The target is the ribonuclease P protein component from Actinomycetota.

Target sequence: MIGRIPRRVGFAPFRASRVVRESSLSLRLVTDPAAGGVRVAFSTPKRIGSAVERNRTRRRLRELMRARAERLPHGWYLLQADVGSVDNDWGQLGTTLDRALERALRVSAKPVDATIHETASPV

Starting antibody Fv, numbered sequentially along each chain: VH: EVQLVESGPGLVQPSQSLSITCTVSGFSLSSYSIHWVRQSPGKGLEWLGVIYKNGSASYNAAFISRLSITKDNSKSQVFFKMNSLQPNDTAVYYCDREDPEYYALDYWGQGTLVTVSA VL: DVLMTQSPLSLPVSLGDQASISCRSSQTLLVSDGSDYLEWYLQKPGQSPKLLIYKASNRGYGVPDRFSGSGSGTDFTLKISRVEAEDLGVYYCFQSLFLTKTFGGGTKLEIK

The two are predicted to dock like this:
Amino acid sequence: MIGRIPRRVGFAPFRASRVVRESSLSLRLVTDPAAGGVRVAFSTPKRIGSAVERNRTRRRLRELMRARAERLPHGWYLLQADVGSVDNDWGQLGTTLDRALERALRVSAKPVDATIHETASPV
Amino acid sequence: EVQLVESGPGLVQPSQSLSITCTVSGFSLSSYSIHWVRQSPGKGLEWLGVIYKNGSASYNAAFISRLSITKDNSKSQVFFKMNSLQPNDTAVYYCDREDPEYYALDYWGQGTLVTVSA
Amino acid sequence: DVLMTQSPLSLPVSLGDQASISCRSSQTLLVSDGSDYLEWYLQKPGQSPKLLIYKASNRGYGVPDRFSGSGSGTDFTLKISRVEAEDLGVYYCFQSLFLTKTFGGGTKLEIK
């Protein structure tokens, strides 16, 4: 189950986030247990295709995210379709999304200055 | 010294739940993600899931319906729970540390054997 | 799930030989920053696996330089330039790019 980003939250979680660009998709991800779920916004800008193509792509991305939601950490997800996305088949779009998700998860989970804040590592 | 030690029940009856505790030392769970992997003669090494340093978890699709990974940073413990065990879940279960810079499993526990009787 | 196929399944060698182990992924592991999310692990008899190579070609801490990883995309190779007795065991490749991470089936390096 995926949820919408509440209007009161808007874009605020993403201001310090990094964008991960993978082929036909871009993703910003901020992990946050306080989000209460996998909260997703979809962006399909006019440059990627016609209104019909953009709506189809948005529906496909929503379904691909729903299929992954139980495996994903709670947080805020901003998923943008880039040029070429309207031409991807279902499998290719899913693979591209998975690459973007994994890279974004690793970036968002990276410790902030962990070596300064860690007590001694034995090695 | 970095160490991970798995503690589990050894023997489990079919359809019961498995609980394993991974106790870590030499590093903080607030700074490192912990992965779970099992090894069986029939399937070799299987990745089961990860708990990220912020407490969020991600799971292997084949296990998502019956697997839960949680932790308590203050106790330096990670908790692995898997429901509805069957004989083919018999394996050695490992907890592994992910290096936050290289994203590789740089330290593995010794593993704990879990046998699911017929 | 991403299928990881290793070959050979068993590799008999003499000490001092060069050894070469192949790993093929059913999906490309290359991401846009030029990294491949492919790792190699060695499990010696009676031990837990230990990290050898991360991101396809980088040696882990304390790993001898006789180990080298190469390849990109879907095809990867681990080479051991001069096999020593301590190198015997089972070698596993591992992809860490996709949400469900997967190991190869293993390659047993053994004395012939």

All structures and binding outcomes here are computational estimates, and none has been measured.

Does mutating light serine 96 to lysine give the target a stronger partner than the starting design? No, the prediction is a weaker one. The backbone of this CDR-L3 serine hydrogen-bonds to target Arg106, and the variant cannot be placed reliably on the target. Lysine keeps that backbone, so the likely trouble is a long, positive side chain near an arginine.

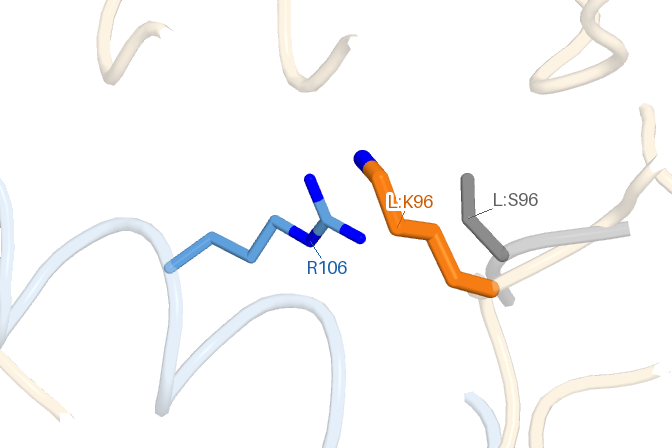
Light serine 96 to lysine, overlaid on the earlier pose beside target Arg106, with the old side chain gray, the new one orange and the target blue. These views use one predicted model apiece and draw its polar contacts as dashes; only those that persist from model to model count as bonds in the text.

Does changing heavy tyrosine 52 to lysine make binding tighter or looser? Looser, in the model. The CDR-H2 tyrosine rests against target Leu105 and Ala109, while the lysine version finds no convincing pose. A broad ring probably covers this nonpolar patch better than a flexible, charged chain.

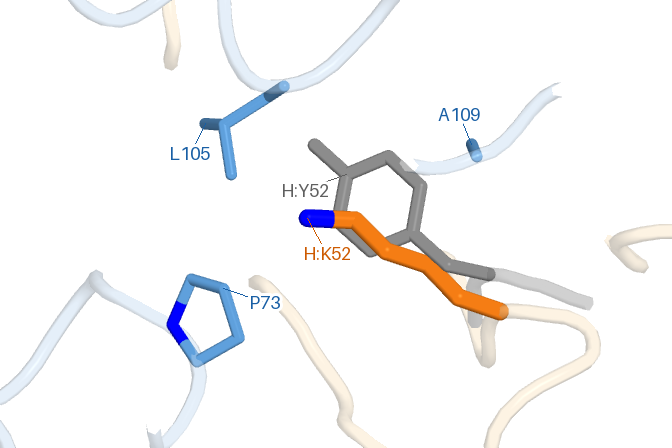
Heavy tyrosine 52 to lysine, with target Pro73, Leu105 and Ala109.

Is it true that light leucine 97 to phenylalanine makes a poorer binder? Yes, as predicted here. The leucine, in CDR-L3, lies against Arg99 on a target helix, and with phenylalanine the binding mode becomes uncertain. Both are hydrophobic, which suggests that the ring is the wrong size or shape.

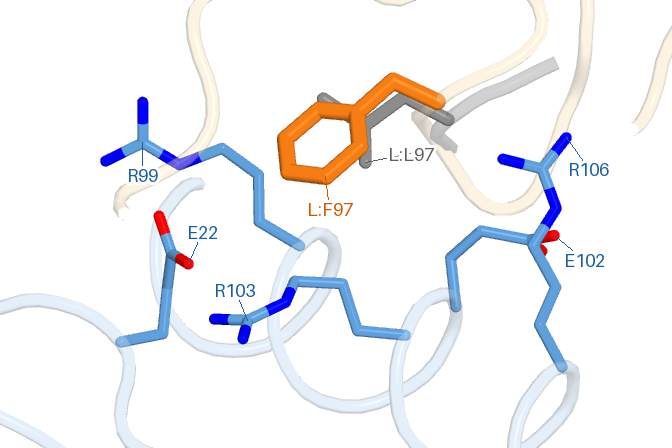
Light leucine 97 to phenylalanine, with target Glu22, Arg99, Glu102, Arg103 and Arg106.

Suppose light glutamine 27 becomes lysine: is binding predicted to drop? Yes, it is. This CDR-L1 glutamine only grazes target Thr95, yet the variant has no dependable pose. Extra positive charge may be unwelcome near an arginine-rich helix, but so faint a contact explains little.

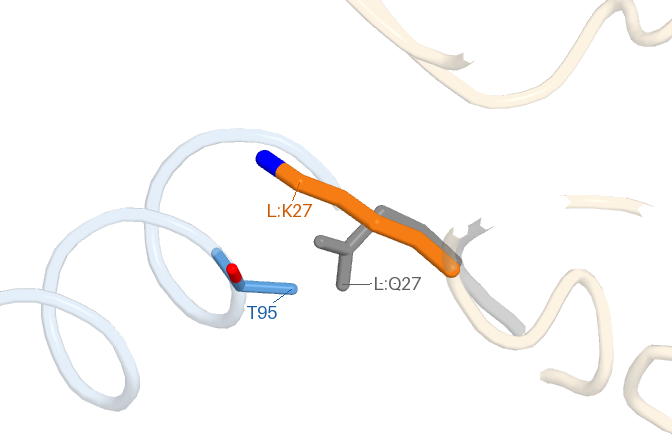
Light glutamine 27 to lysine, with target Thr95.

Do heavy tyrosine 103 to proline and light leucine 97 to valine together make a stronger partner? No, the model gives an equivalent one, so the starting design remains the incumbent. In CDR-H3, proline keeps the tyrosine's contact with target Arg106. The shorter valine merely brushes target Asp98, Arg99 and Glu102.

The pose shifts, and heavy Asn54 gains a hydrogen bond to the backbone of target Ser108. Meanwhile light Val31, Ser32 and Tyr37 lose contacts with target Arg103, Arg21 and Arg106, respectively. Gains and losses may cancel, though neither mutation can be judged alone.

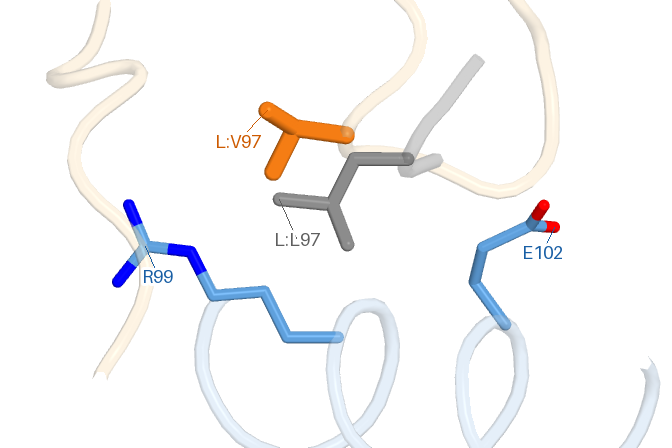
Light leucine 97 to valine, with target Arg99 and Glu102.

Does light leucine 99 to arginine tighten or loosen the grip? The computed grip is looser. This CDR-L3 leucine nestles among target Arg68, Leu72 and Leu101, and the arginine variant fails to dock convincingly. It plausibly puts a charge where the target offers greasy side chains and an arginine of its own.

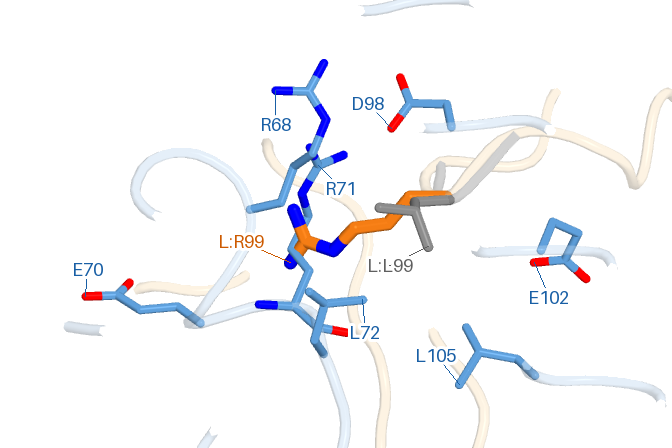
Light leucine 99 to arginine, overlaid on the earlier pose, with target residues including Arg68, Arg71, Leu72 and Leu105.

Would light phenylalanine 98 to glutamine leave the antibody binding more poorly? No, it is predicted to bind more strongly, and this variant becomes the incumbent. The CDR-L3 phenylalanine touches target Thr95 and Asp98, whereas glutamine keeps only Asp98. A polar amide may suit that acidic neighbor better than a ring does.

The pose also moves. Light Val31 and Ser32 lose their hold on target Arg103, Ser32 lets go of the target Arg21 backbone, and heavy Glu98 approaches the like-charged target Glu102. Those changes do not account for the gain.

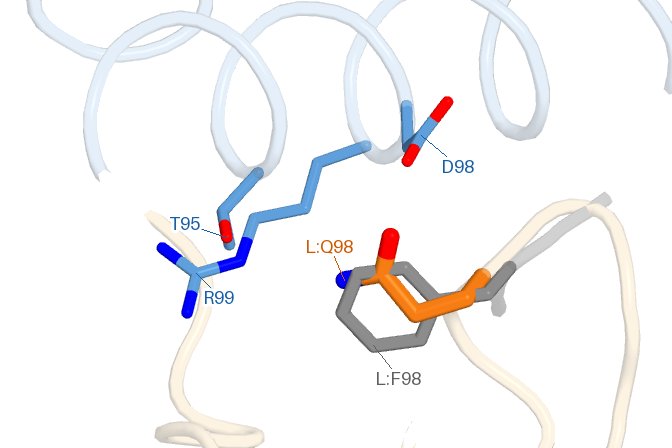
Light phenylalanine 98 to glutamine, with target Thr95, Asp98 and Arg99.

If light leucine 99 is changed to methionine, is binding expected to fall? Yes, it is expected to fall below the incumbent's. Leucine's fit against target Arg68, Leu72 and Leu101 gives way to an uncertain pose. Methionine is uncharged and hydrophobic, so taken with the arginine result, this suggests that leucine's compact, branched shape matters.

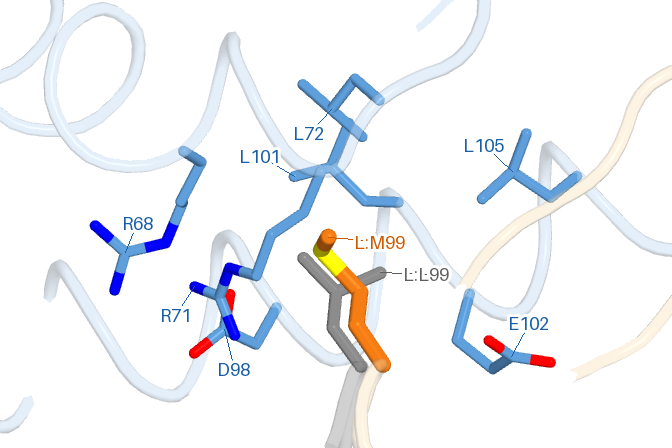
Light leucine 99 to methionine, with target residues including Arg68, Leu72 and Leu101.

Does pairing heavy tyrosine 52 to histidine with heavy asparagine 54 to glycine make a stronger partner? No, a far weaker one is predicted. In the incumbent, the tyrosine hydrogen-bonds to target Glu102 and leans on Leu105 and Arg106, while the asparagine hydrogen-bonds to target Thr31 and Ser108. The variant has no trustworthy pose. Histidine has less reach and glycine has no side chain, so either could undermine CDR-H2.

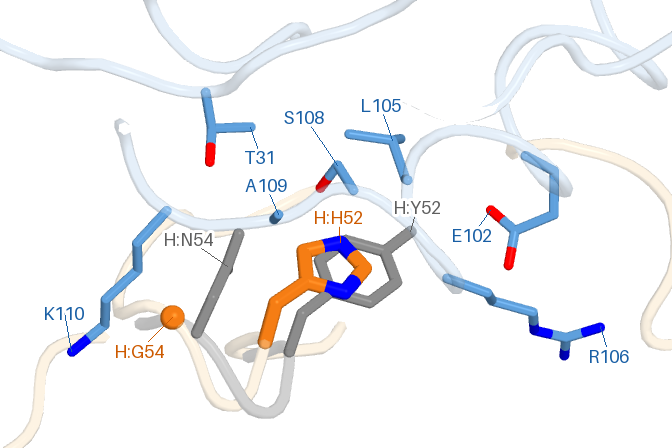
Heavy tyrosine 52 to histidine and asparagine 54 to glycine, with target residues including Thr31, Glu102, Leu105, Arg106 and Ser108.

With heavy tyrosine 52 to lysine and heavy tyrosine 103 to serine, is binding tighter or looser? Far looser, by prediction. Both rings lie against target Arg106, with heavy Tyr52 also reaching target Glu102 and Leu105, and without them the complex cannot be modelled with confidence. The lysine already fared badly alone in the starting design, but the serine's share is unknown.

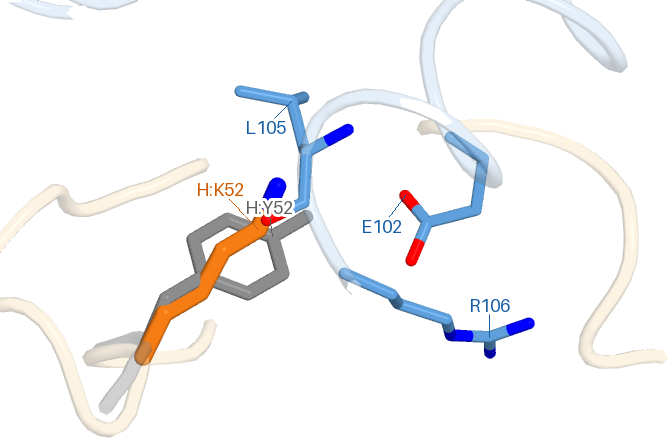
Heavy tyrosine 52 to lysine, overlaid on the earlier pose, with target Glu102, Leu105 and Arg106.

Is heavy tyrosine 59 to lysine a poorer binder than the incumbent? No, its predicted binding is stronger, and the mutation is kept. Old and new side chains at this CDR-H2 position both just skim target Arg71. The pose shifts, however, bringing heavy Ser56 against target Thr31 and separating heavy Glu98 from target Glu102. The benefit may be indirect, through closer packing and less repulsion.

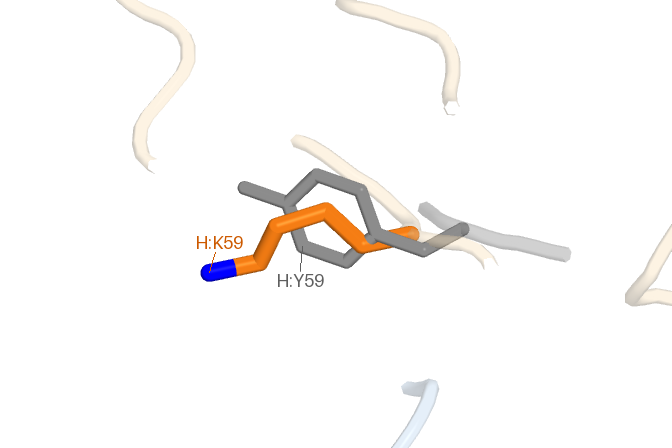
Heavy tyrosine 59 to lysine, with no target residue close enough to be drawn.

Assume heavy histidine 35 becomes aspartate: is binding predicted to drop? No, it is predicted to rise by a large margin, giving a new incumbent. Neither residue at this CDR-H1 position touches the target consistently, so contacts offer no explanation. Aspartate might support the neighboring loops or complement the target's arginines from a distance, but both ideas are guesses.

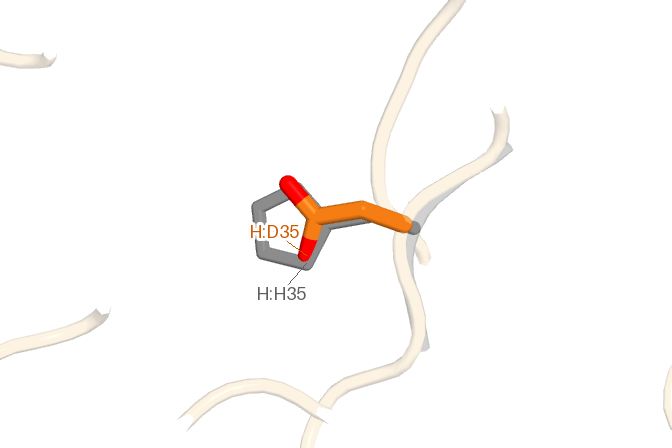
Heavy histidine 35 to aspartate, with no target residue near enough to show.

Does light leucine 97 to serine give the target a stronger partner? No, the modelled partner is much weaker. Leucine now sits against target Thr95, whereas serine makes only glancing contact with target Arg99. A hydrogen bond gained between light Thr100 and target Arg71 does not compensate. Together with the phenylalanine and valine variants, this points to a preference for a medium-sized aliphatic side chain.

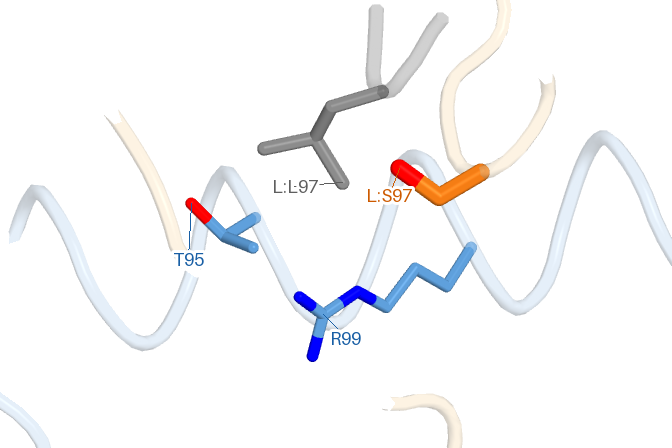
Light leucine 97 to serine, with target Thr95 and Arg99.

Do heavy serine 56 to alanine and heavy alanine 104 to tyrosine tighten or loosen binding? They tighten it, in the model, and both carry forward. In CDR-H2, alanine keeps the serine's contacts with target Thr31 and Pro73, a surface that may suit a methyl group better than a hydroxyl. Position 104, in CDR-H3, has no lasting target contact before or after. The credit cannot be divided between the two mutations.

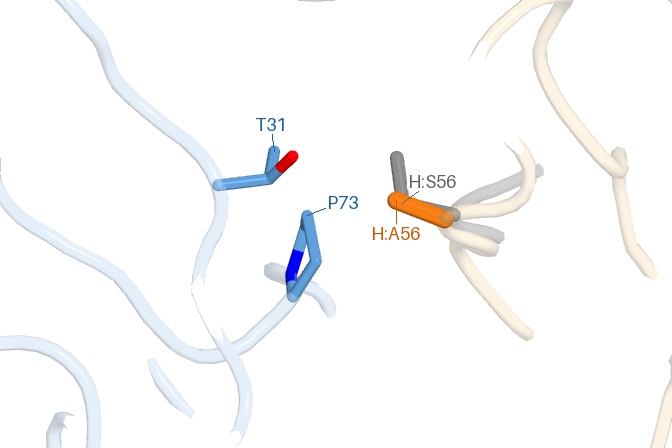
Heavy serine 56 to alanine, with target Thr31 and Pro73.

Does light serine 32 to arginine make binding poorer? No, predicted binding is comparable, and the incumbent stays. The CDR-L1 serine hydrogen-bonds to Ser23 in a target loop, while arginine instead rests against target Ser23 and Gln92. Trading a hydrogen bond for broader contact appears to be an even exchange.

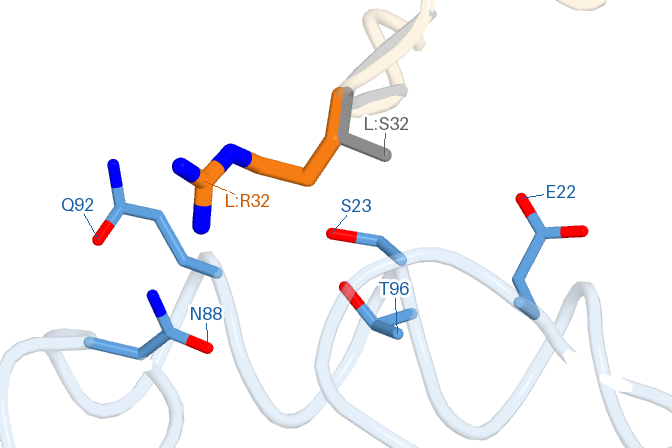
Light serine 32 to arginine, with target residues including Glu22, Ser23 and Gln92.

The best design overall combines light phenylalanine 98 to glutamine with four heavy mutations: histidine 35 to aspartate, serine 56 to alanine, tyrosine 59 to lysine and alanine 104 to tyrosine. It is predicted to bind far better than the starting design, with a confidently modelled interface.

Final sequence: VH: EVQLVESGPGLVQPSQSLSITCTVSGFSLSSYSIDWVRQSPGKGLEWLGVIYKNGAASKNAAFISRLSITKDNSKSQVFFKMNSLQPNDTAVYYCDREDPEYYYLDYWGQGTLVTVSA VL: DVLMTQSPLSLPVSLGDQASISCRSSQTLLVSDGSDYLEWYLQKPGQSPKLLIYKASNRGYGVPDRFSGSGSGTDFTLKISRVEAEDLGVYYCFQSLQLTKTFGGGTKLEIK

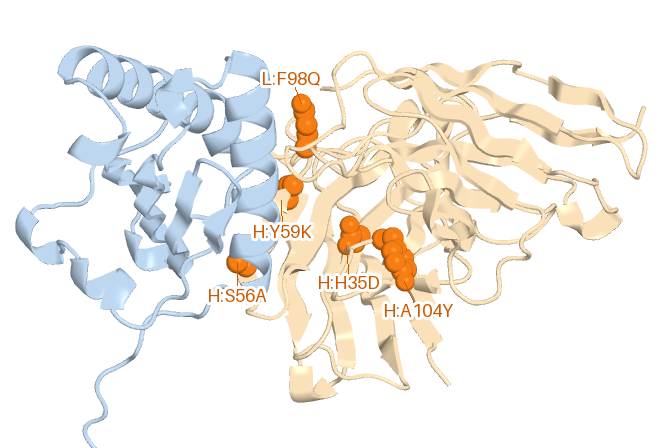
The whole final complex, with the target pale blue, the binder pale orange and the side chains that differ from the start as orange spheres.

The predictions favor a binder that follows the target helix from Thr95 to Arg106. Light Leu97 covers target Thr95, Asp98 and Arg99, and light Leu99 fits among target Arg68, Arg71, Leu72 and Leu101. Heavy Tyr52 and Tyr103 flank target Arg106, although proline at heavy 103 is tolerated in one pairing. Heavy Glu98 forms a salt bridge with target Arg106, and light Lys101 forms one with target Glu102. Heavy Asn54 hydrogen-bonds to target Thr31 and Ser108.

Around that core, the predictions prefer polar glutamine at light 98, aspartate at heavy 35, lysine at heavy 59, and alanine at heavy 56 paired with tyrosine at heavy 104. They disfavor lysine at light 27 or 96, phenylalanine or serine at light 97, and giving up light Leu99 or heavy Tyr52.